# Tuning a minibinder against ribosomal protein bS20

The target is the small ribosomal subunit protein bS20 from Nitrospirota.

Target sequence: MKRARQALKRNLHNKAIRSGVKTVIKKVETATASGNREDAGKSLIKAVKALNKAASKGVIPKNTASRNISRLTRKVNALQPRADLSQAGAA

Starting minibinder, 90 residues: NPLLYTLETMISELAEAIVNNPNATEEEIEEADDIADAGDDALDDAWDILDDGGDDLSDADRRRIQTKITVVRSLIRRLRRLRRRARRNQ

A model of the two together, with the target as the first chain:
């Protein structure tokens, strides 16, 4: 049936979207783990876009996108530069 | 697949409930994220098997998917216990 072929095409498209989301999340985590604040911030912007797009396409649930955005944002925010951490807790 | 999507929703909903609870400790938030990440990984594995098999899932592939679902259900139980613990932090 034509519906089976369309379902397969949709599954491959959705798989590509999930794979892309996994990749952008990994890039944020890698940049964060290395302490590279600039890369982490740039990667976070890309991850937010990819997560929101995947949710709008129905590939992942909206709350899965929001959970991952919140989690990654918290990780990146923990990488504040020395000047921005003038709260002096680390000194 | 509606079951896998539902499990994704449940994992994220429970983890968000802990993370957004103002009484949750940092340790509880980190544990919630770790459990939810393990659930996401197990669900990603299940989605990969399903997407790779298409209409021709073997019995072995079906059992592998069911194993991942069982892992996710256990992680959901852990998140529910953690949520109850975080709610009692007053």
């Amino acid at each position: 049936m034509k519906r089976a072929r369309q379902a397969l095409k949709r599954n491959l498209h959705n798989k590509a979207i999930r794979s892309g989301v996994k990749t952008v999340i990994k890039k944020v985590e890698t940049a964060t783990a290395s302490g590279n604040r600039e890369d982490a911030g740039k990667s976070l912007i890309k991850a937010v876009k990819a997560l929101n797009k995947a949710a709008s396409k129905g590939v992942i649930p909206k709350n899965t996108a929001s959970r991952n955005i919140s989690r990654l944002t918290r990780k990146v925010n923990a990488l504040q530069p020395r000047a921005d951490l003038s709260q002096a807790g680390a000194a | 697949n509606p079951l896998l999507y539902t499990l994704e929703t449940m994992i994220s909903e429970l983890a968000e409930a802990i993370v957004n609870n103002p009484n949750a400790t940092e340790e509880e938030i980190e544990e919630a994220d770790d459990i939810a990440d393990a659930g996401d990984d197990a669900l990603d594995d299940a989605w990969d098997i399903l997407d790779d098999g298409g209409d021709d899932l073997s019995d072995a592939d079906r059992r592998r998917i069911q194993t991942k679902i069982t892992v996710v259900r256990s992680l959901i139980r852990r998140l529910r216990r953690l949520r109850r613990r975080a709610r009692r932090n007053q």

All structures here are predicted, and every verdict on binding is computed from their interfaces rather than measured.

## Design 1: Y5->N + W47->F

Y5->N + W47->F makes the minibinder far less likely to bind, by the model. In the starting design, Y5 on helix 1 rests against the target's I60 and P61, while W47 on helix 2 lies against target R18. Both replacements offer less nonpolar surface, which may be why the mutant has no reliable placement. The starting design remains the parent, the best so far and the base for the next mutations.

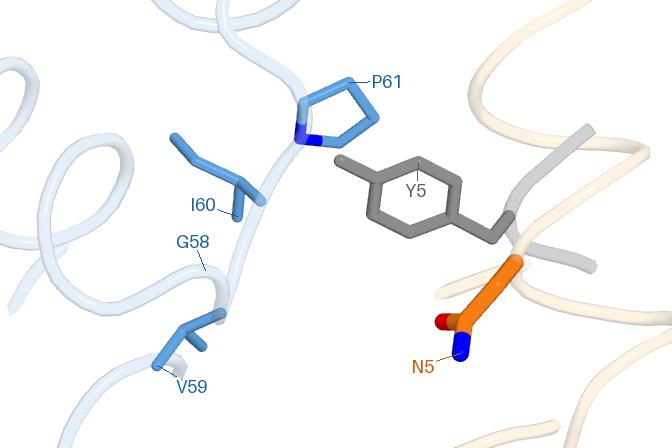
Y5->N beside target G58, V59, I60 and P61, with the old side chain gray, the new one orange and the target's residues blue. These views use one predicted model apiece and draw its polar contacts as dashes; only those that persist from model to model count as bonds in the text.

## Design 2: E13->M + W47->M

E13->M + W47->M is predicted to be advantageous, and this design becomes the parent. On helix 1, E13 only grazes target N63, whereas methionine settles against it. M47 keeps the contact with target R18, which gains salt bridges to binder D44 and D48. A slim, flexible methionine may cover the arginine's stem while leaving its charged tip accessible, though either mutation could account for the gain.

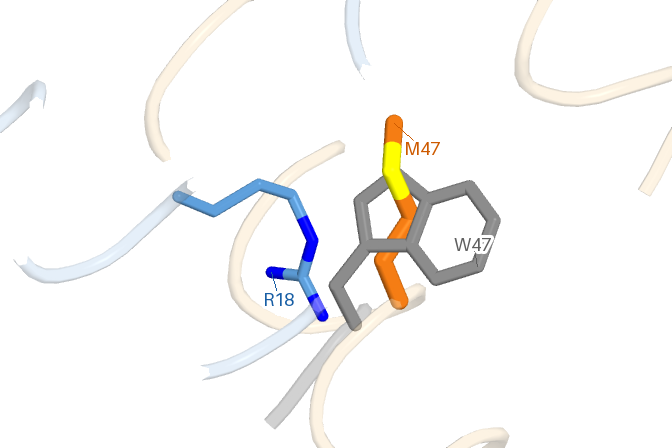
W47->M next to target R18.

## Design 3: I29->L + D55->A

I29->L + D55->A is predicted to be very harmful. In the parent, I29 on helix 2 just brushes target R74, and the loop residue D55 does the same to target A4. The mutant docks differently, with L29 against target A4 and R5 and no lasting partner for A55. Such marginal original contacts do not explain the shift.

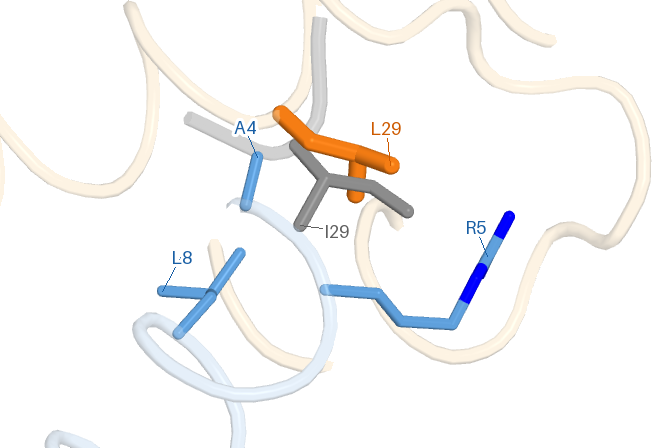
I29->L with target A4, R5 and L8, the old binder superimposed on the new pose.

## Design 4: A36->M + D44->T

With A36->M + D44->T, both on helix 2, the model finds binding much less likely. The parent's small A36 sits against target R67, and its D44 forms salt bridges with target R18 and K22. The mutant cannot be placed with confidence. Methionine may crowd the first site, and threonine removes the negative charge that suits the second.

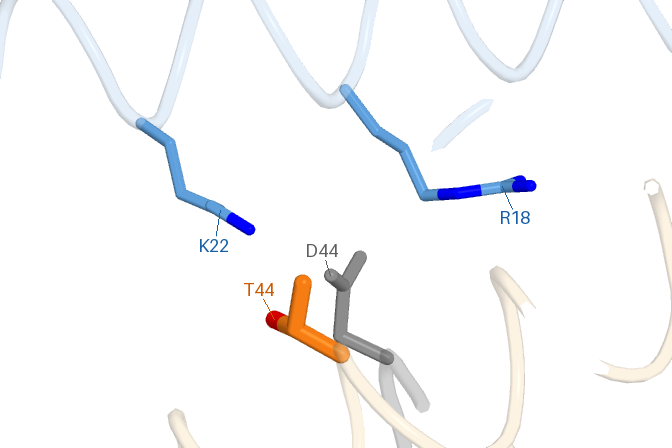
D44->T near target R18 and K22.

## Design 5: A36->W + M47->D

A36->W + M47->D is predicted to be severely damaging. The parent touches target R67 through A36 and target R18 through M47, but no convincing complex emerges for the mutant. Aspartate could in principle pair with R18, at the cost of methionine's nonpolar contact. Tryptophan is probably too bulky for the alanine's space, although the two effects cannot be separated.

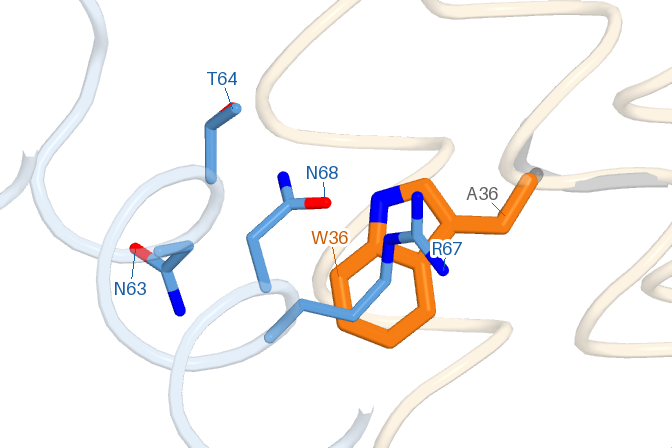
A36->W overlaid on the parent's pose, with target N63, T64, R67 and N68.

## Design 6: Y5->M + A36->Y

Y5->M + A36->Y leaves the design far less likely to bind, by the model. Its position on the target becomes uncertain. The binder loses the ring that meets target I60 and P61 and acquires one where alanine meets target R67. Crowding at binder position 36 is again plausible, but the change at position 5 may contribute.

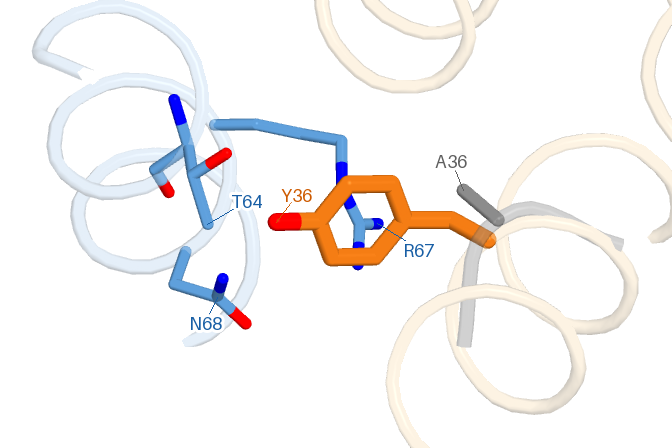
A36->Y overlaid on the parent's pose, with target T64, R67 and N68.

## Design 7: E16->D + D52->W

The prediction for E16->D + D52->W is that it is very harmful. On helix 1, E16 hydrogen-bonds to target N63, S66 and the backbone of R67, while D52 on helix 2 forms a salt bridge with target K15. The shorter aspartate may not reach the same partners, and tryptophan cannot make a salt bridge. The mutant has no dependable pose in which to check either idea.

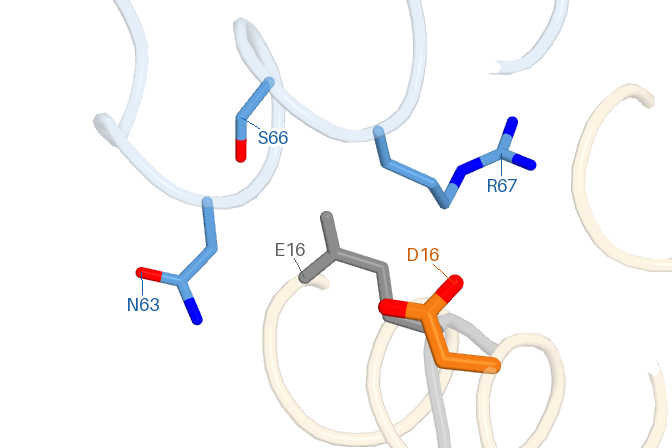
E16->D beside target N63, S66 and R67.

## Design 8: E8->H + E16->M

E8->H + E16->M, both on helix 1, makes the design more likely to bind, by the model, and both mutations pass into the new parent. H8 lies against target P61 and T64, as the glutamate does. M16 gives up the hydrogen bonds of E16 and rests on target R67 and S70. Binder V19 also gains a contact with target R74, while binder D44 loses its salt bridge to target R18.

Removing two acids that face a basic target might seem costly. This stretch may reward close packing more than charge, though neither mutation is tested alone.

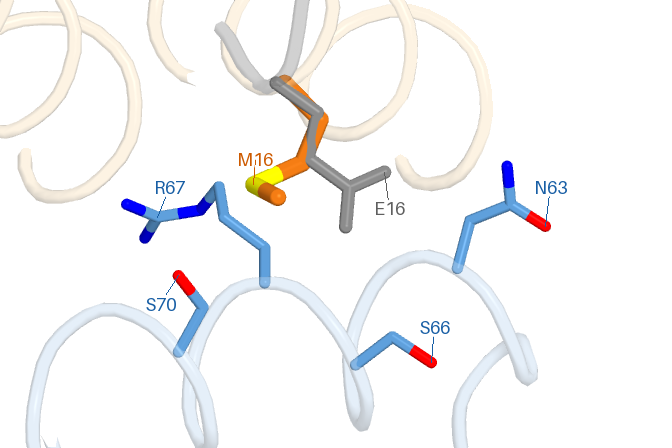
E16->M among target N63, S66, R67 and S70.

## Design 9: T9->D + R78->Q

T9->D + R78->Q is predicted to be tolerated, with no real gain, so the parent stays. On helix 1, T9 touches target N63. Aspartate keeps that contact, adds a hydrogen bond to it and reaches target P61, but binder V19 loses touch with target R74. Binder position 78, on helix 3, has no stable partner on the target before or after.

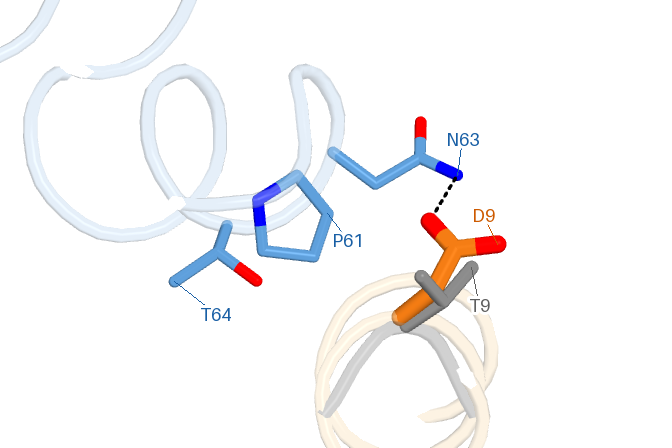
T9->D near target P61, N63 and T64.

## Design 10: Y5->F + T9->D

By the model, Y5->F + T9->D is about as likely to bind as the parent, and it is not kept. Phenylalanine covers target I60 and P61 just as tyrosine does, suggesting that the hydroxyl is dispensable. Binder D9 again hydrogen-bonds to target N63 without an evident benefit.

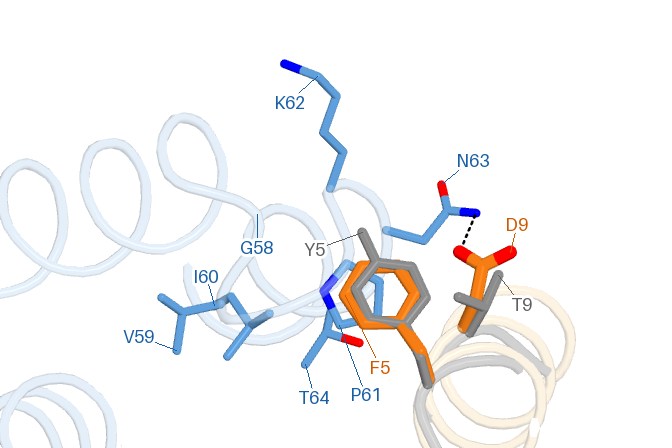
Y5->F + T9->D along the target stretch from G58 to T64.

## Design 11: H8->Q + D45->A

H8->Q + D45->A is predicted to be harmless, but it does not displace the parent. Glutamine meets target P61 and T64, as histidine and glutamate do, so that contact seems to need no particular chemistry. On helix 2, neither D45 nor its replacement engages the target steadily, which probably makes this acid expendable.

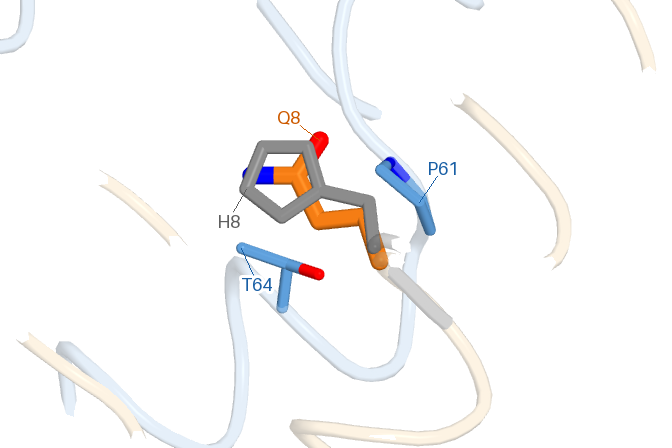
H8->Q beside target P61 and T64.

## Design 12: S12->A + D40->G

S12->A + D40->G is predicted to be highly damaging. On helix 1, S12 nestles against target N63 and R67 and hydrogen-bonds to T64. From helix 2, D40 makes a salt bridge with target R67 and a hydrogen bond with N68. The mutations strip away both polar groups, and glycine may loosen the helix too. The model no longer settles on a bound arrangement.

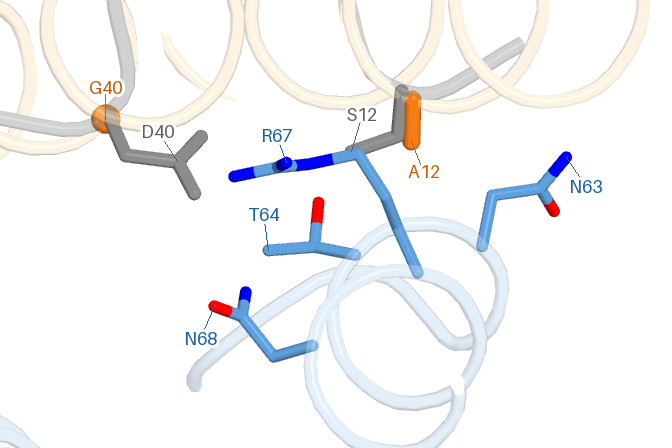
S12->A + D40->G overlaid on the parent's pose, with target N63, T64, R67 and N68.

## Design 13: D33->P + A36->I

After D33->P + A36->I, binding is far less likely, by the model. In the parent, D33 bridges target R67 and R74 and leans on R71, with binder A36 against the same R67. Proline removes the charge and may distort helix 2, while branched isoleucine demands more room than alanine. Either could explain why no trustworthy pose is found.

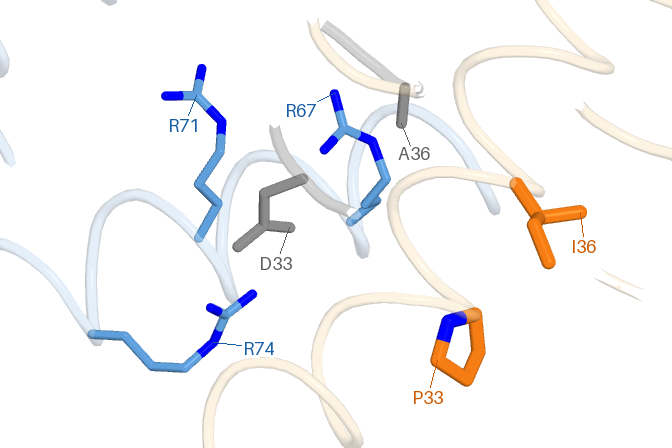
D33->P + A36->I overlaid on the parent's pose, with target R67, R71 and R74.

## Design 14: D37->G + D52->E

D37->G + D52->E, both on helix 2, is predicted to be tolerated, and the parent is retained. D37 forms salt bridges with target R67 and R71 but also sits near the target's acidic E29. Glycine gives up attraction and repulsion together, which may roughly cancel. Binder E52 preserves the salt bridge to target K15 and adds some packing against it.

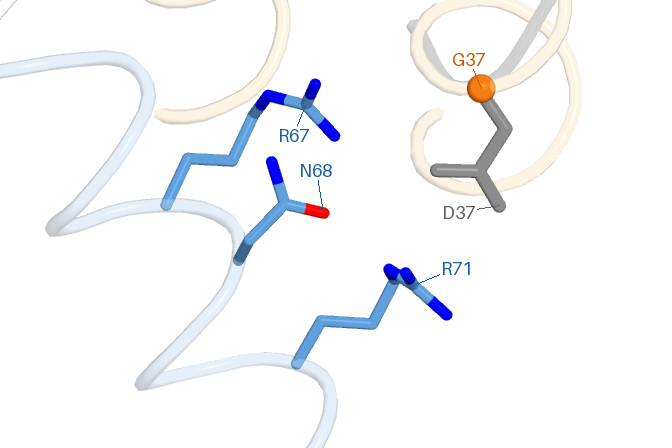
D37->G near target R67, N68 and R71.

## Design 15: H8->L + A36->W

H8->L + A36->W is predicted to be very harmful. The parent meets target P61 and T64 with H8 and target R67 with A36, whereas the mutant's placement is unreliable. Binder position 8 has accepted several side chains, and every design that enlarges position 36 has fared badly. That points toward tryptophan, without clearing leucine.

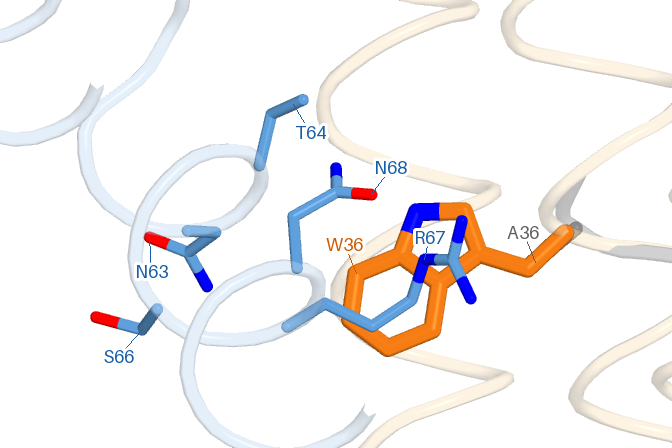
A36->W overlaid on the parent's pose, with target N63, T64, S66, R67 and N68.

## Design 16: Y5->F + S12->R

The model rates Y5->F + S12->R as much less likely to bind. It yields no well-defined complex. Since F5 keeps its contact with target I60 and P61 and is tolerated in design 10, arginine is the likelier cause. It puts a long, positive side chain where serine fits among target N63, T64 and R67, inviting both crowding and repulsion.

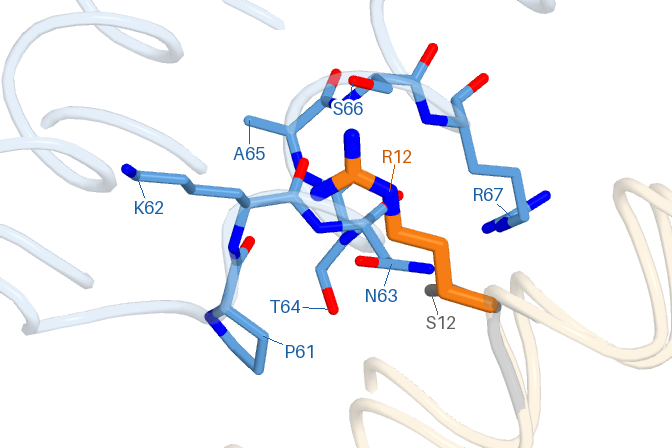
S12->R overlaid on the parent's pose, with target residues P61 to R67.

## Design 17: S12->N + D37->E

S12->N + D37->E is predicted to be strongly damaging. N12 retains serine's partners and hydrogen-bonds to both T64 and R67 of the target, although binder Y5 slips off target I60 and binder V19 off target R74. E37 loses the salt bridges to target R67 and R71 yet stays near target E29. Unlike glycine in design 14, it appears to keep the repulsion without the attraction. The larger residue at binder position 12 may also nudge helix 1.

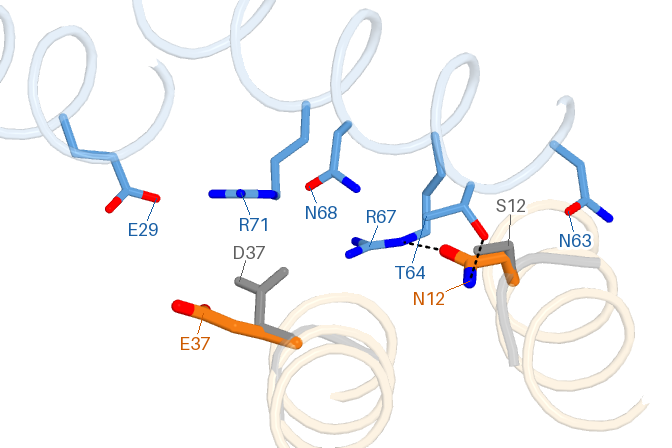
S12->N + D37->E with target E29, N63, T64, R67, N68 and R71.

## Design 18: D37->R + D51->G

D37->R + D51->G makes binding far less likely, by the model. Arginine replaces the salt bridges of binder D37 with a positive charge close to target R71, a probable source of repulsion. Farther along helix 2, D51 touches target N11 and pairs with R18, while glycine only skims N11. Both changes plausibly contribute.

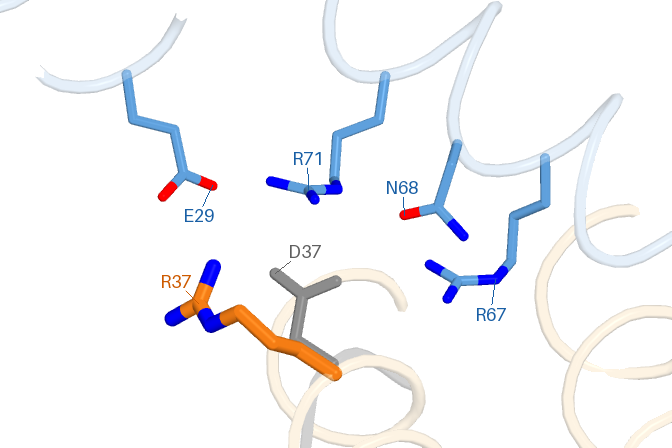
D37->R among target E29, R67, N68 and R71.

## Design 19: M16->D + D51->L

M16->D + D51->L is predicted to be harmful, though less drastically than the previous design. D16 still touches target R67 but no longer reaches S70, and binder V19 parts from target R74. L51 stays against target N11 and gains a backbone hydrogen bond there, but loses the salt bridge to R18. Reduced packing at one site and lost charge at the other could each matter.

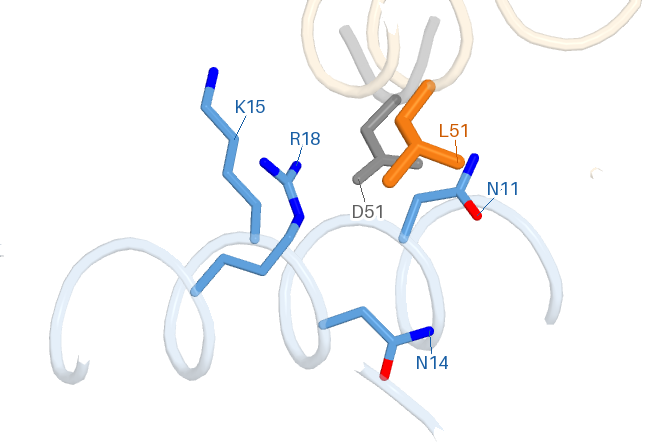
D51->L near target N11, N14, K15 and R18.

## The best design and what bS20 wants

Design 8 is the best overall, carrying E8->H + E13->M + E16->M + W47->M. By the model, it is far more likely to bind than the starting design, and its interface is predicted with confidence.

Final sequence: NPLLYTLHTMISMLAMAIVNNPNATEEEIEEADDIADAGDDALDDAMDILDDGGDDLSDADRRRIQTKITVVRSLIRRLRRLRRRARRNQ

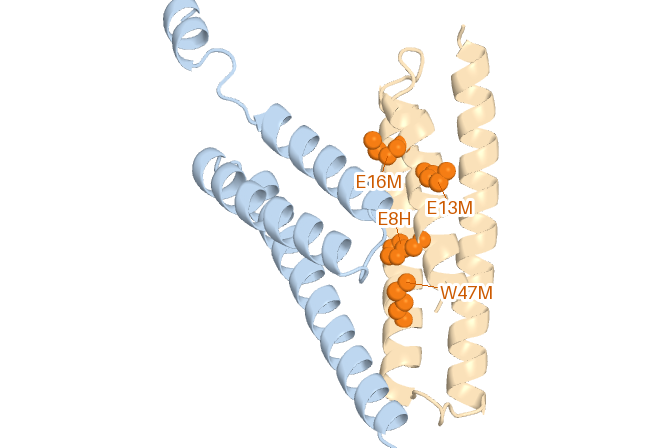
The whole final complex, with the target pale blue, the binder pale orange and the side chains that differ from the start as orange spheres.

The predictions favor a binder whose two contacting helices share the work. Helix 1 mainly supplies fit: an aromatic ring at position 5 for target I60 and P61, a small hydrogen-bonding serine at 12 for target T64, and a long, nonpolar methionine at 16 for target R67 and S70. Binder positions 8 and 9 accept more than one polar residue.

Helix 2 mainly supplies negative charge. Its D33, D37 and D40 meet the target's cluster of R67, R71 and R74, while its D44, D48, D51 and D52 face target K15, R18 and K22. Among these acids, the predictions favor alanine at 36 and methionine at 47, each against a target arginine.

Because the mutations come in pairs, rules for single positions remain inferences. The predictions argue against enlarging binder positions 12 or 36, shortening 16 to aspartate, putting proline at 33, or placing glutamate or arginine at 37. They also favor keeping the salt-bridging acids, with the possible exception of binder D37, whose attraction to the arginines comes with an unfavorable neighbor in target E29.